# Fitting a nanobody to an aminoglycoside phosphotransferase domain

A surface that mixes hydrocarbon, aromatic rings and charged groups poses a double problem: a binder has to cover the nonpolar parts without leaving the polar ones buried and unpaired. The site considered here is such a surface, built largely from helices, on the aminoglycoside phosphotransferase domain-containing protein of Bacillus sp. KH172YL63. The binder is a nanobody (VHH) of 117 residues.

Target sequence: MPVPIVHQVKEVDRYAVMVLDWVDGKTVVQHLLERPGDAHVIGGEFGEMQAALHRLPLNFEPSGEGDWLTAETPAEKELFIHLNTGDRSYLHLDYHPLNVMLSERGIIDWTNFALGDYRFDLARTLSILEIHGGQYFSEEVLHSFITGWKEGYKSKRGSIGKLTSYIAWAGERMKRDLGDSMDKEVEARIDDWVHKQRGEGF

Starting nanobody sequence: QVQLQESGGGLVQAGGSLRLSCAASGSIAGLKLLGWYRQAPGKQRELVAVIYDTTGDYADSVKGRFTISRDNAKNTVYLQMDSLRPEDTAVYYCNAHKNNSFYKSYWGQGTQVTVSS

In silico complex, binder last:
């Protein structure tokens, strides 16, 4: 079972901090660059690992105040009226090809850690891959990877609830994460992505 | 904040070669993902080459003709461009990622490459 090894979760300065074994190995980015023809299989493993994370039994209750999930802008607060309605899971909120190591079955950089609805993590990962993945991978490789990711995730979790409002949240949260370095072109790309995703299933 | 400055662009005849350099104002030794992109007039910026640690990858249109490399001691990333074609004409940009960020990165100002027939 490709799950992360978690020794301890504790709170430091209002953030949850996971204490993990030191992980060394090749990231998903490195695998995709070295063997792009395996993008679908690599995506499948990436998805299975994320699903395994979301299925871990909860044994830690951080304060949650000031975590990465906390709504801060008016747009985020409006969206949150209808979000976070499912059972809570451990969320990475930065789960992408630079932070996942297939050979070591490891997940790194938990700076954004939170507890919440697993759909936050799915929408966040999808936004990262679809808005920015083309900077690093060809359209064919990226599409195969994303398709594999969705299939691998669902193979371990089963059916997925509606993502529509979580997609809108992921767009707004990415704007805040970018901060003053966001320009009108990037903002338009985020907004176009959110609009394009309406009505699509995972 | 790391600043990136490209150099080495210019006018060259088809079949010729150029070597682009991207000098960083700070250390790149800890940065794992670096790249070269290009933008032709009226087109969107597109990937040319990336280097992850020591492993490079290339857009299909440049494979076998271009080579990305890095020299951490000089804080410089290179793009060796051989067998240049008129369709390689573009502004070339250097990119370096902040830490492990997938989308927060530094961009250079760009250097013009013009390939005449």
């Amino acid at each position: 079972m490709p799950v992360p090894i978690v020794h301890q979760v504790k709170e430091v300065d209002r953030y949850a901090v996971m204490v993990l074994d030191w992980v060394d190995g090749k990231t998903v980015v490195q695998h995709l660059l070295e063997r792009p023809g395996d993008a679908h299989v690599i995506g499948g493993e990436f998805g299975e690992m994320q699903a395994a994370l979301h299925r871990l039994p909860l044994n830690f209750e951080p304060s949650g105040e000031g975590d990465w999930l906390t709504a801060e802008t008016p747009a985020e607060k409006e969206l949150f009226i209808h979000l976070n309605t499912g059972d809570r899971s451990y969320l990475h909120l930065d789960y992408h090809p630079l932070n996942v190591m297939l050979s070591e079955r490891g997940i790194i950089d938990w700076t954004n850690f939170a507890l919440g609805d697993y759909r936050f993590d799915l929408a966040r990962t999808l936004s990262i891959l679809e808005i920015h993945g083309g900077q690093y991978f060809s359209e064919e490789v990226l599409h195969s990877f994303i398709t594999g990711w969705k299939e691998g995730y669902k193979s371990k979790r089963g059916s997925i609830g509606k993502l529509t409002s979580y997609i809108a949240w992921a767009g707004e949260r990415m704007k805040r994460d970018l901060g003053d370095s966001m320009d009108k072109e990037v903002e338009a790309r985020i907004d176009d992505w959110v609009h394009k995703q309406r009505g699509e299933g995972f | 904040q790391v600043q990136l400055q490209e150099s080495g662009g210019g006018l060259v005849q088809a079949g010729g070669s150029l070597r682009l350099s991207c000098a960083a104002s700070g250390s790149i030794a800890g940065l794992k993902l670096l790249g070269w992109y290009r933008q032709a007039p009226g087109k969107q910026r597109e990937l040319v080459a990336v280097i992850y640690d020591t492993t490079g990858d290339y857009a299909d249109s440049v494979k076998g003709r271009f080579t990305i490399s890095r020299d951490n001691a000089k804080n410089t990333v290179y793009l060796q461009m051989d067998s240049l074609r008129p369709e390689d004409t573009a502004v070339y940009y250097c990119n370096a990622h902040k830490n492990n960020s997938f989308y927060k990165s530094y961009w250079g100002q760009g250097t013009q490459v013009t390939v005449s027939s």

All structures and outcomes described here are model predictions, and none comes from experiment. Residues are numbered sequentially along each chain, without an antibody numbering scheme. Each step makes one replacement in the reference, meaning the best design so far, and is judged against it.

In the starting complex, the nanobody's third binding loop, CDR3, places F102 among target residues including L98, I128 and Y136, while Y103 and K104 reach target D177. CDR2 lies against target T27, Q30 and L33. Framework residues Y37 and L47 meet target Q135 and Y136, respectively.

## CDR3 beside target Q135 and Y136

Should S105T be made in CDR3, recognition of the target is predicted to continue essentially unaltered. The serine has no stable partner on the target, and threonine, with its extra methyl group, only grazes target Q135. Elsewhere, binder Y37 loses its packing and hydrogen bond with that glutamine, and binder V50 stops packing against target L33, at no evident net cost. The starting design remains the reference.

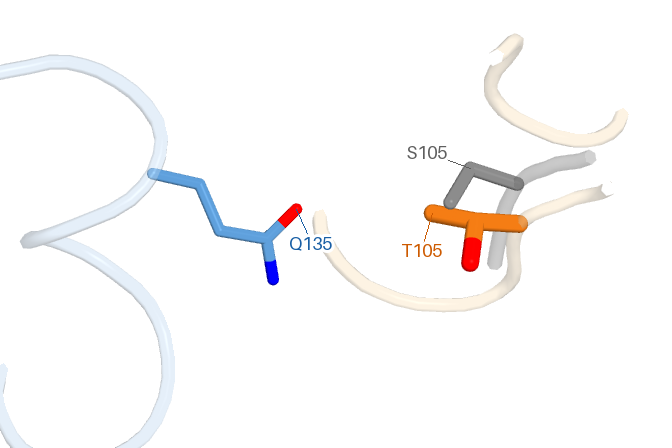
Binder replacement S105T beside target Q135, with the old side chain in gray, the new one in orange and the target in blue. Throughout, dashed lines are the polar contacts of just the one model drawn; some don't hold up in repeat predictions, and the text doesn't count them.

As far as predicted binding goes, H97P in CDR3 is highly beneficial. Histidine rests against target Y136 and forms a hydrogen bond with it, whereas proline hardly reaches the ring, so the contacts do not explain the gain. Proline restricts backbone rotation, and one possibility is that it holds the loop in a shape that suits the site. The H97P design becomes the reference.

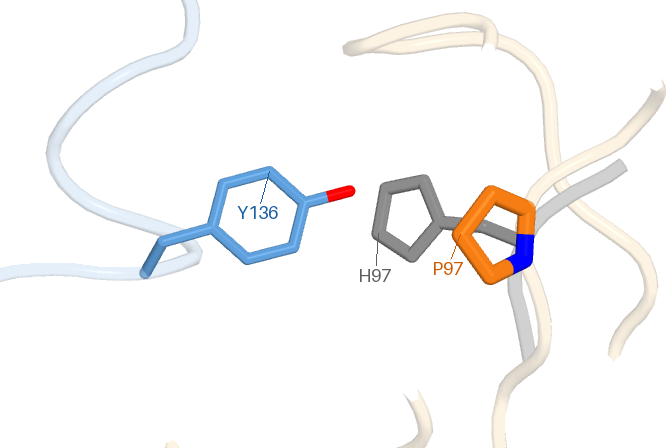
Binder replacement H97P, shown with target Y136.

## CDR2 against target T27, Q30 and L33

For this binder, V50T hinders predicted binding. Threonine has nearly the shape of valine but exchanges a methyl group for a hydroxyl, and the packing against target L33 fades to a glancing touch. The position probably prefers a nonpolar side chain, although the changes spread further. Binder Y37 and Y52 lose their hydrogen bonds to the target, and binder D57, while gaining contact with target Q30, approaches the like charge of target E34. Valine stays.

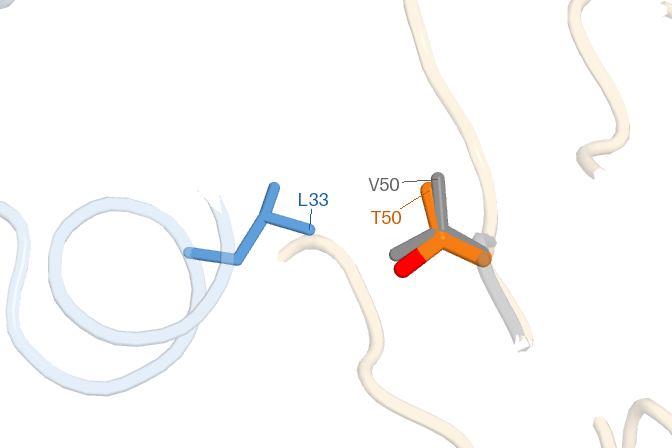
V50T beside target L33, with the old binder superimposed on the new pose.

Should Y52W be made, recognition is expected to deteriorate. In the reference, the tyrosine forms a hydrogen bond with target T27 and lies against T27, V29 and Q30. Tryptophan still covers target T27 and Q30, but it leaves V29, and the hydrogen bond moves to Q30. Its larger ring carries a polar group in a different place and seems to match this patch less well. Tyrosine is retained.

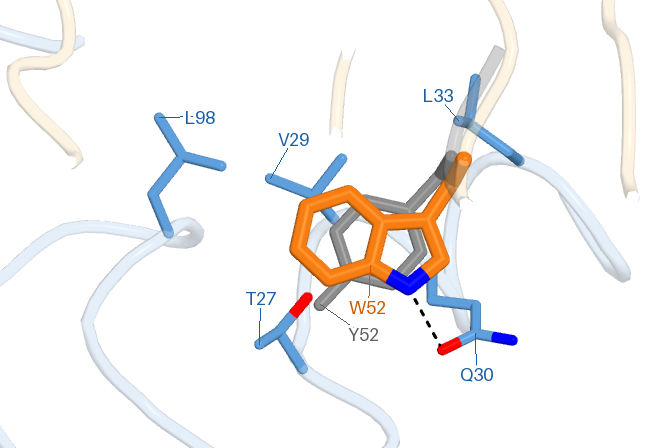
Y52W among target T27, V29, Q30, L33 and L98.

## The CDR3 tip, from target L98 to D177

As far as binding the target goes, S101L is computed to be strongly detrimental. Serine lightly touches target L98 and Y136, and leucine brushes only L98. Its neighbors are affected: binder F102 loses contact with target P97, and binder Y103 with target M174. New hydrogen bonds from binder N95 and K104 do not compensate. A plausible reading is that the loop needs a small residue here to seat its aromatic side chains. Serine stays.

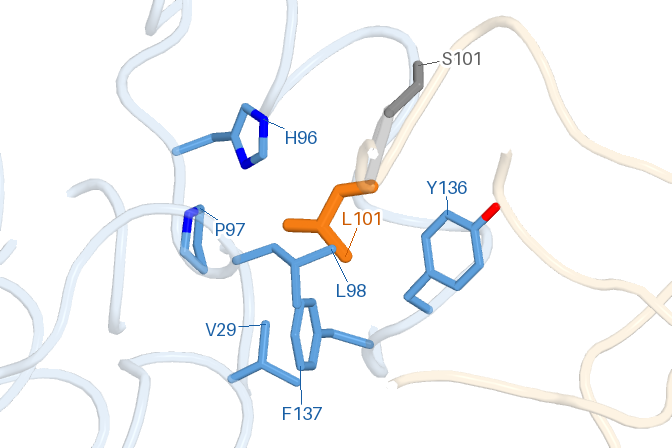
S101L near target H96, P97, L98 and Y136, with the old binder superimposed on the new pose.

For this binder, K104R hinders modelled binding. Lysine forms a salt bridge with target D177, and so does arginine, which leaves the decline unexplained by contacts alone. The broad, flat guanidinium group may fit less comfortably than lysine's compact amino group. The reference keeps lysine.

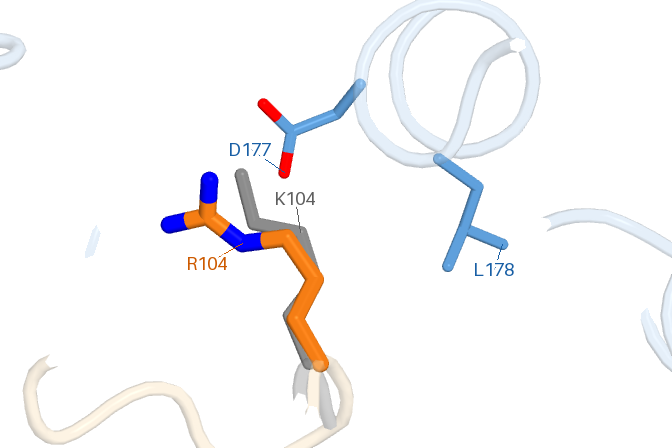
K104R beside target D177 and L178.

Should Y103R be made, predicted recognition will deteriorate sharply. Tyrosine suits the mixed chemistry here, forming hydrogen bonds with target R124 and D177 while its ring lies against R124, I128, H132, M174 and L178. Arginine gains salt bridges to target D94 and D177, but it gives up the packing with M174 and L178 and brings a positive charge close to target R124. Binder F102 also loses its backbone hydrogen bond to target Y136. Repulsion and lost packing probably outweigh the new ion pairs, and the replacement is discarded.

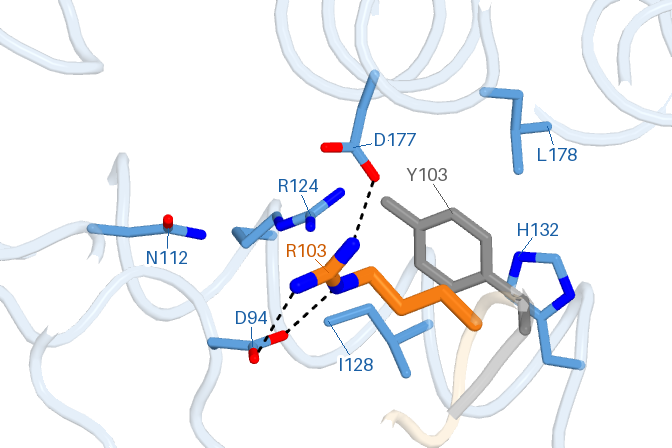
Y103R among target D94, R124, I128, H132, D177 and L178.

As far as predicted binding goes, K104M is detrimental. Methionine is long and flexible like lysine and still rests against target D177, but without a charge it cannot form the salt bridge. That loss is the likely cost, and the reference is unchanged.

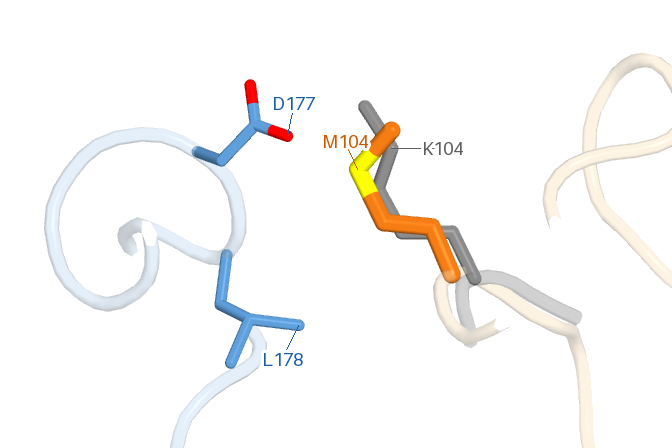
K104M, shown with target D177 and L178.

For this binder, K104L is expected to hinder binding. Leucine trades the salt bridge for nonpolar contact with target L178. Binder N95 gains a hydrogen bond to target Q135, while binder Y103 loses its packing against target R124. Taken together, the arginine, methionine and leucine variants suggest that both the charge and the shape of lysine matter, and K104 stays.

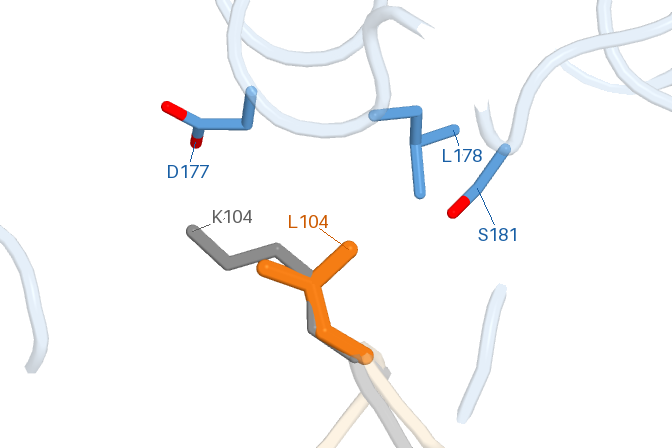
K104L near target D177, L178 and S181.

## The CDR2 and CDR1 side of the interface

Should T55I be made in CDR2, predicted recognition will remain much the same. Threonine only skims target E34, and isoleucine packs against it. Hydrocarbon gains little from lying beside a charged glutamate, which may be why the closer contact brings no advantage. The replacement is not carried forward.

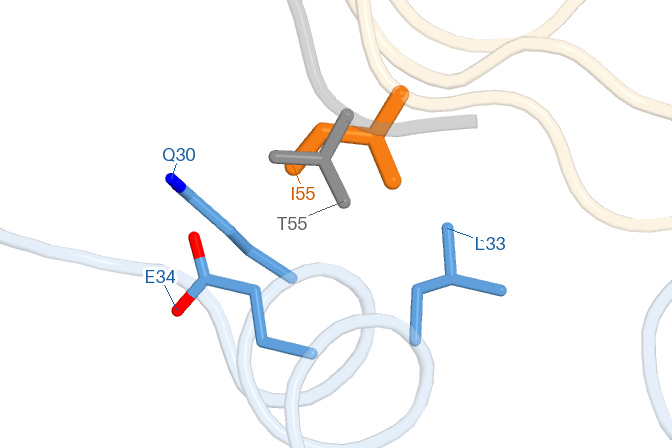
T55I near target Q30, L33 and E34.

As far as binding the target goes, T55H is neutral in the model. Histidine reaches further than threonine, lying against target L33 and E34 and forming a hydrogen bond to the backbone of L33. Such a bond can simply replace one made with water, so its net value may be small. Position 55 appears tolerant, and threonine remains.

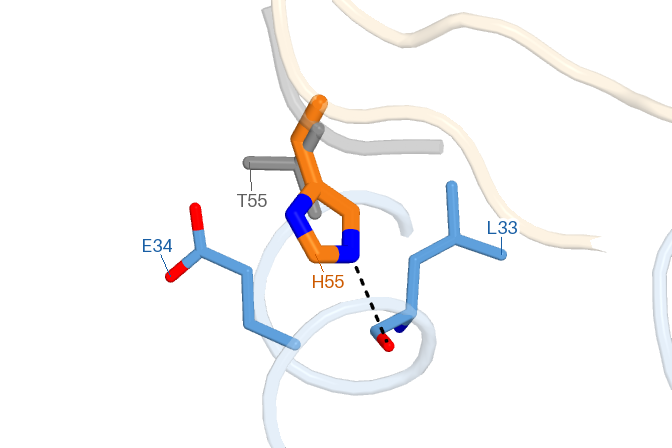
T55H beside target L33 and E34.

For this binder, V50L in CDR2 helps predicted binding. Valine lies against target L33, whereas leucine, one carbon larger, settles against target Y136 instead. Together with the decline seen for threonine, this suggests that the position favors hydrocarbon, and that reaching the aromatic ring is worth more than the contact given up. The reference now carries H97P and V50L.

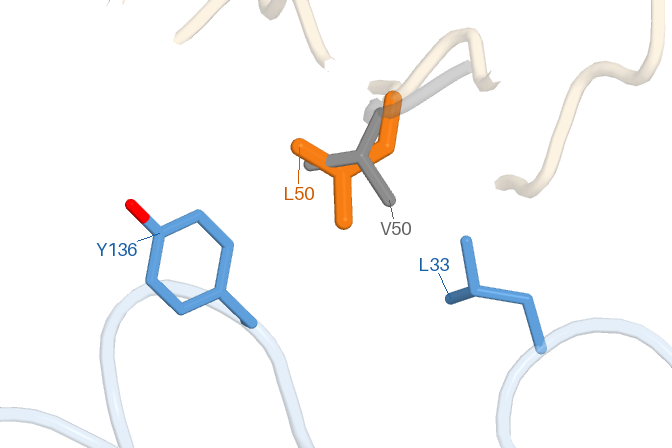
V50L, shown with target L33 and Y136.

Should L31F be made in CDR1, recognition is predicted to continue largely unaltered. Neither leucine nor phenylalanine makes lasting contact with the target, so the larger ring presumably has nothing to cover. The backbone of binder N100 gains a hydrogen bond to target H96, without a clear benefit. Leucine stays.

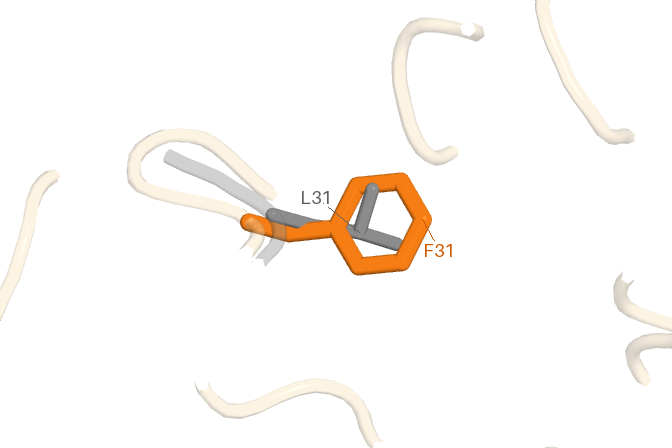
L31F on the binder, with no target residue near enough to be drawn.

## CDR3 between target H96 and Y136

As far as predicted binding goes, F102K is severely detrimental. Phenylalanine sits in a pocket lined by target H96, P97, L98, I128, H132, G133 and Y136, and its backbone forms a hydrogen bond with Y136. The lysine variant cannot be placed reliably on the target, so its contacts are unknown. The likely difficulty is that a largely nonpolar pocket loses its ring and is offered a charge that is costly to bury. Phenylalanine is retained.

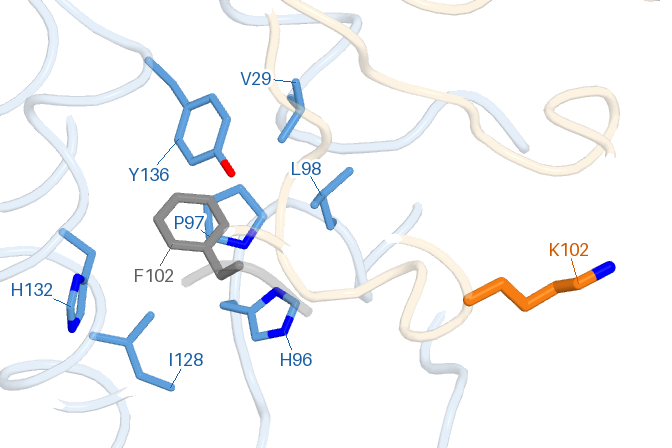
F102K superimposed on the earlier design's pose, among target H96, P97, L98, I128, H132 and Y136.

For this binder, N100G is predicted to be binding-neutral. Asparagine makes only marginal contact with target H96 and L98, and glycine does the same while also brushing target N99. Since removing the side chain changes so little, it probably contributes little. The reference stands.

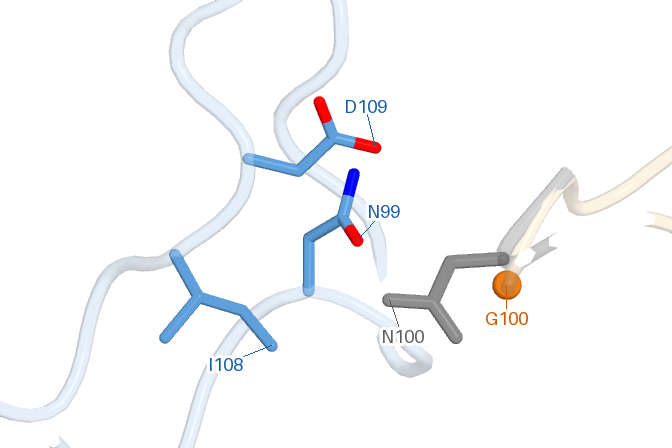
N100G near target N99, I108 and D109.

Should N100D be made, modelled recognition will stay about where it is. Aspartate keeps the size of asparagine, adds a negative charge and retains only a faint touch on target L98. As with glycine, the result points to a position that asks little of its side chain. Asparagine remains.

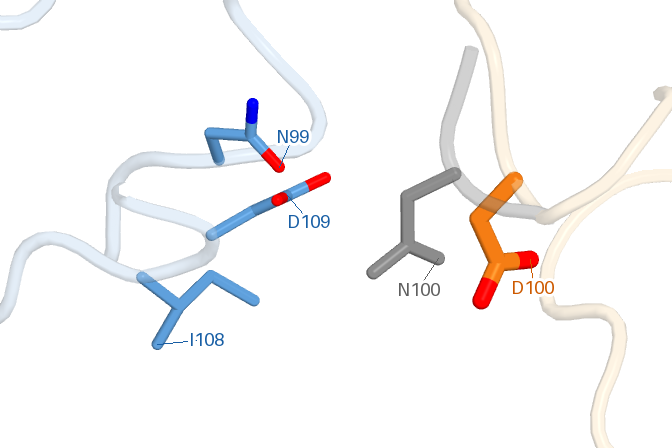
N100D, shown with target N99, I108 and D109.

As far as binding the target goes, F102Y is computed to be neutral. Tyrosine preserves the contacts of phenylalanine, extends to target L129 and F137, and adds a hydrogen bond to the backbone of target G133. Binder L50 and P97 also gain packing against target L33 and L98, respectively. The cost of stripping water from the hydroxyl may cancel these gains. The pocket appears to accept either ring, and the reference keeps phenylalanine.

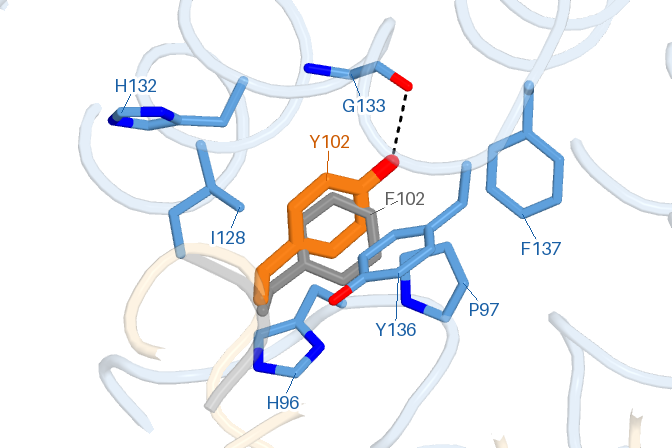
F102Y among target H96, P97, I128, H132, G133, Y136 and F137.

For this binder, which now carries H97P and V50L, S105T helps predicted binding. Serine grazes target Q135 and threonine grazes both Q135 and Y136, a difference too slight to explain the gain. The same replacement is neutral in the starting design, so its effect seems to depend on H97P, V50L or both. Perhaps the branched side chain steadies CDR3 in its altered surroundings. S105T joins the reference.

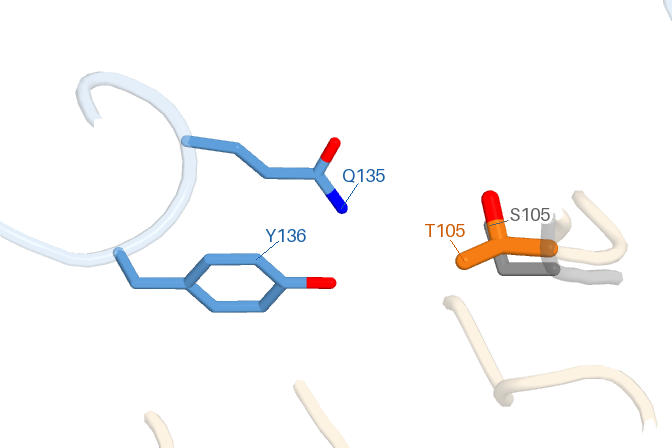
S105T beside target Q135 and Y136.

## The whole interface

The best design overall combines H97P, V50L and S105T. It is predicted to bind far better than the starting nanobody, and its interface is modelled with confidence.

Final nanobody sequence: QVQLQESGGGLVQAGGSLRLSCAASGSIAGLKLLGWYRQAPGKQRELVALIYDTTGDYADSVKGRFTISRDNAKNTVYLQMDSLRPEDTAVYYCNAPKNNSFYKTYWGQGTQVTVSS

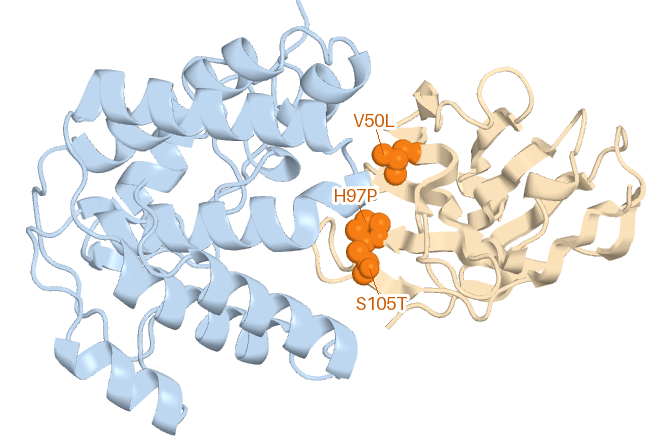
The final complex, with the target in pale blue, the binder in pale orange and the side chains that differ from the start as orange spheres.

The predictions favor an interface centered on binder positions 102 to 104. Position 102 calls for an aromatic ring, either phenylalanine or tyrosine, in the pocket beside target Y136. Position 103 is well served by tyrosine, which covers nonpolar surface while bonding to target R124 and D177. Position 104 does best with lysine, paired with target D177.

Around this center, the predictions favor tyrosine at binder position 52, bonded to target T27, and leucine at 50, against target Y136. Binder L33 also rests on that ring, while binder Y37 and N95 form hydrogen bonds with target Q135, although these positions are not varied here. Proline at binder position 97 is strongly favored, and threonine at 105 helps once P97 and L50 are present. Both make little contact and may act through the shape of the loop. Binder positions 31, 55 and 100 tolerate the replacements tried without gaining from them.

The predictions argue against a positive charge in place of the rings at binder positions 102 and 103, bulk at 101, a polar side chain at 50, tryptophan at 52, and arginine or a nonpolar residue at 104. They favor keeping the aromatic residues and the lysine seated while refining the positions around them, and they give no automatic reward for an added hydrogen bond or salt bridge.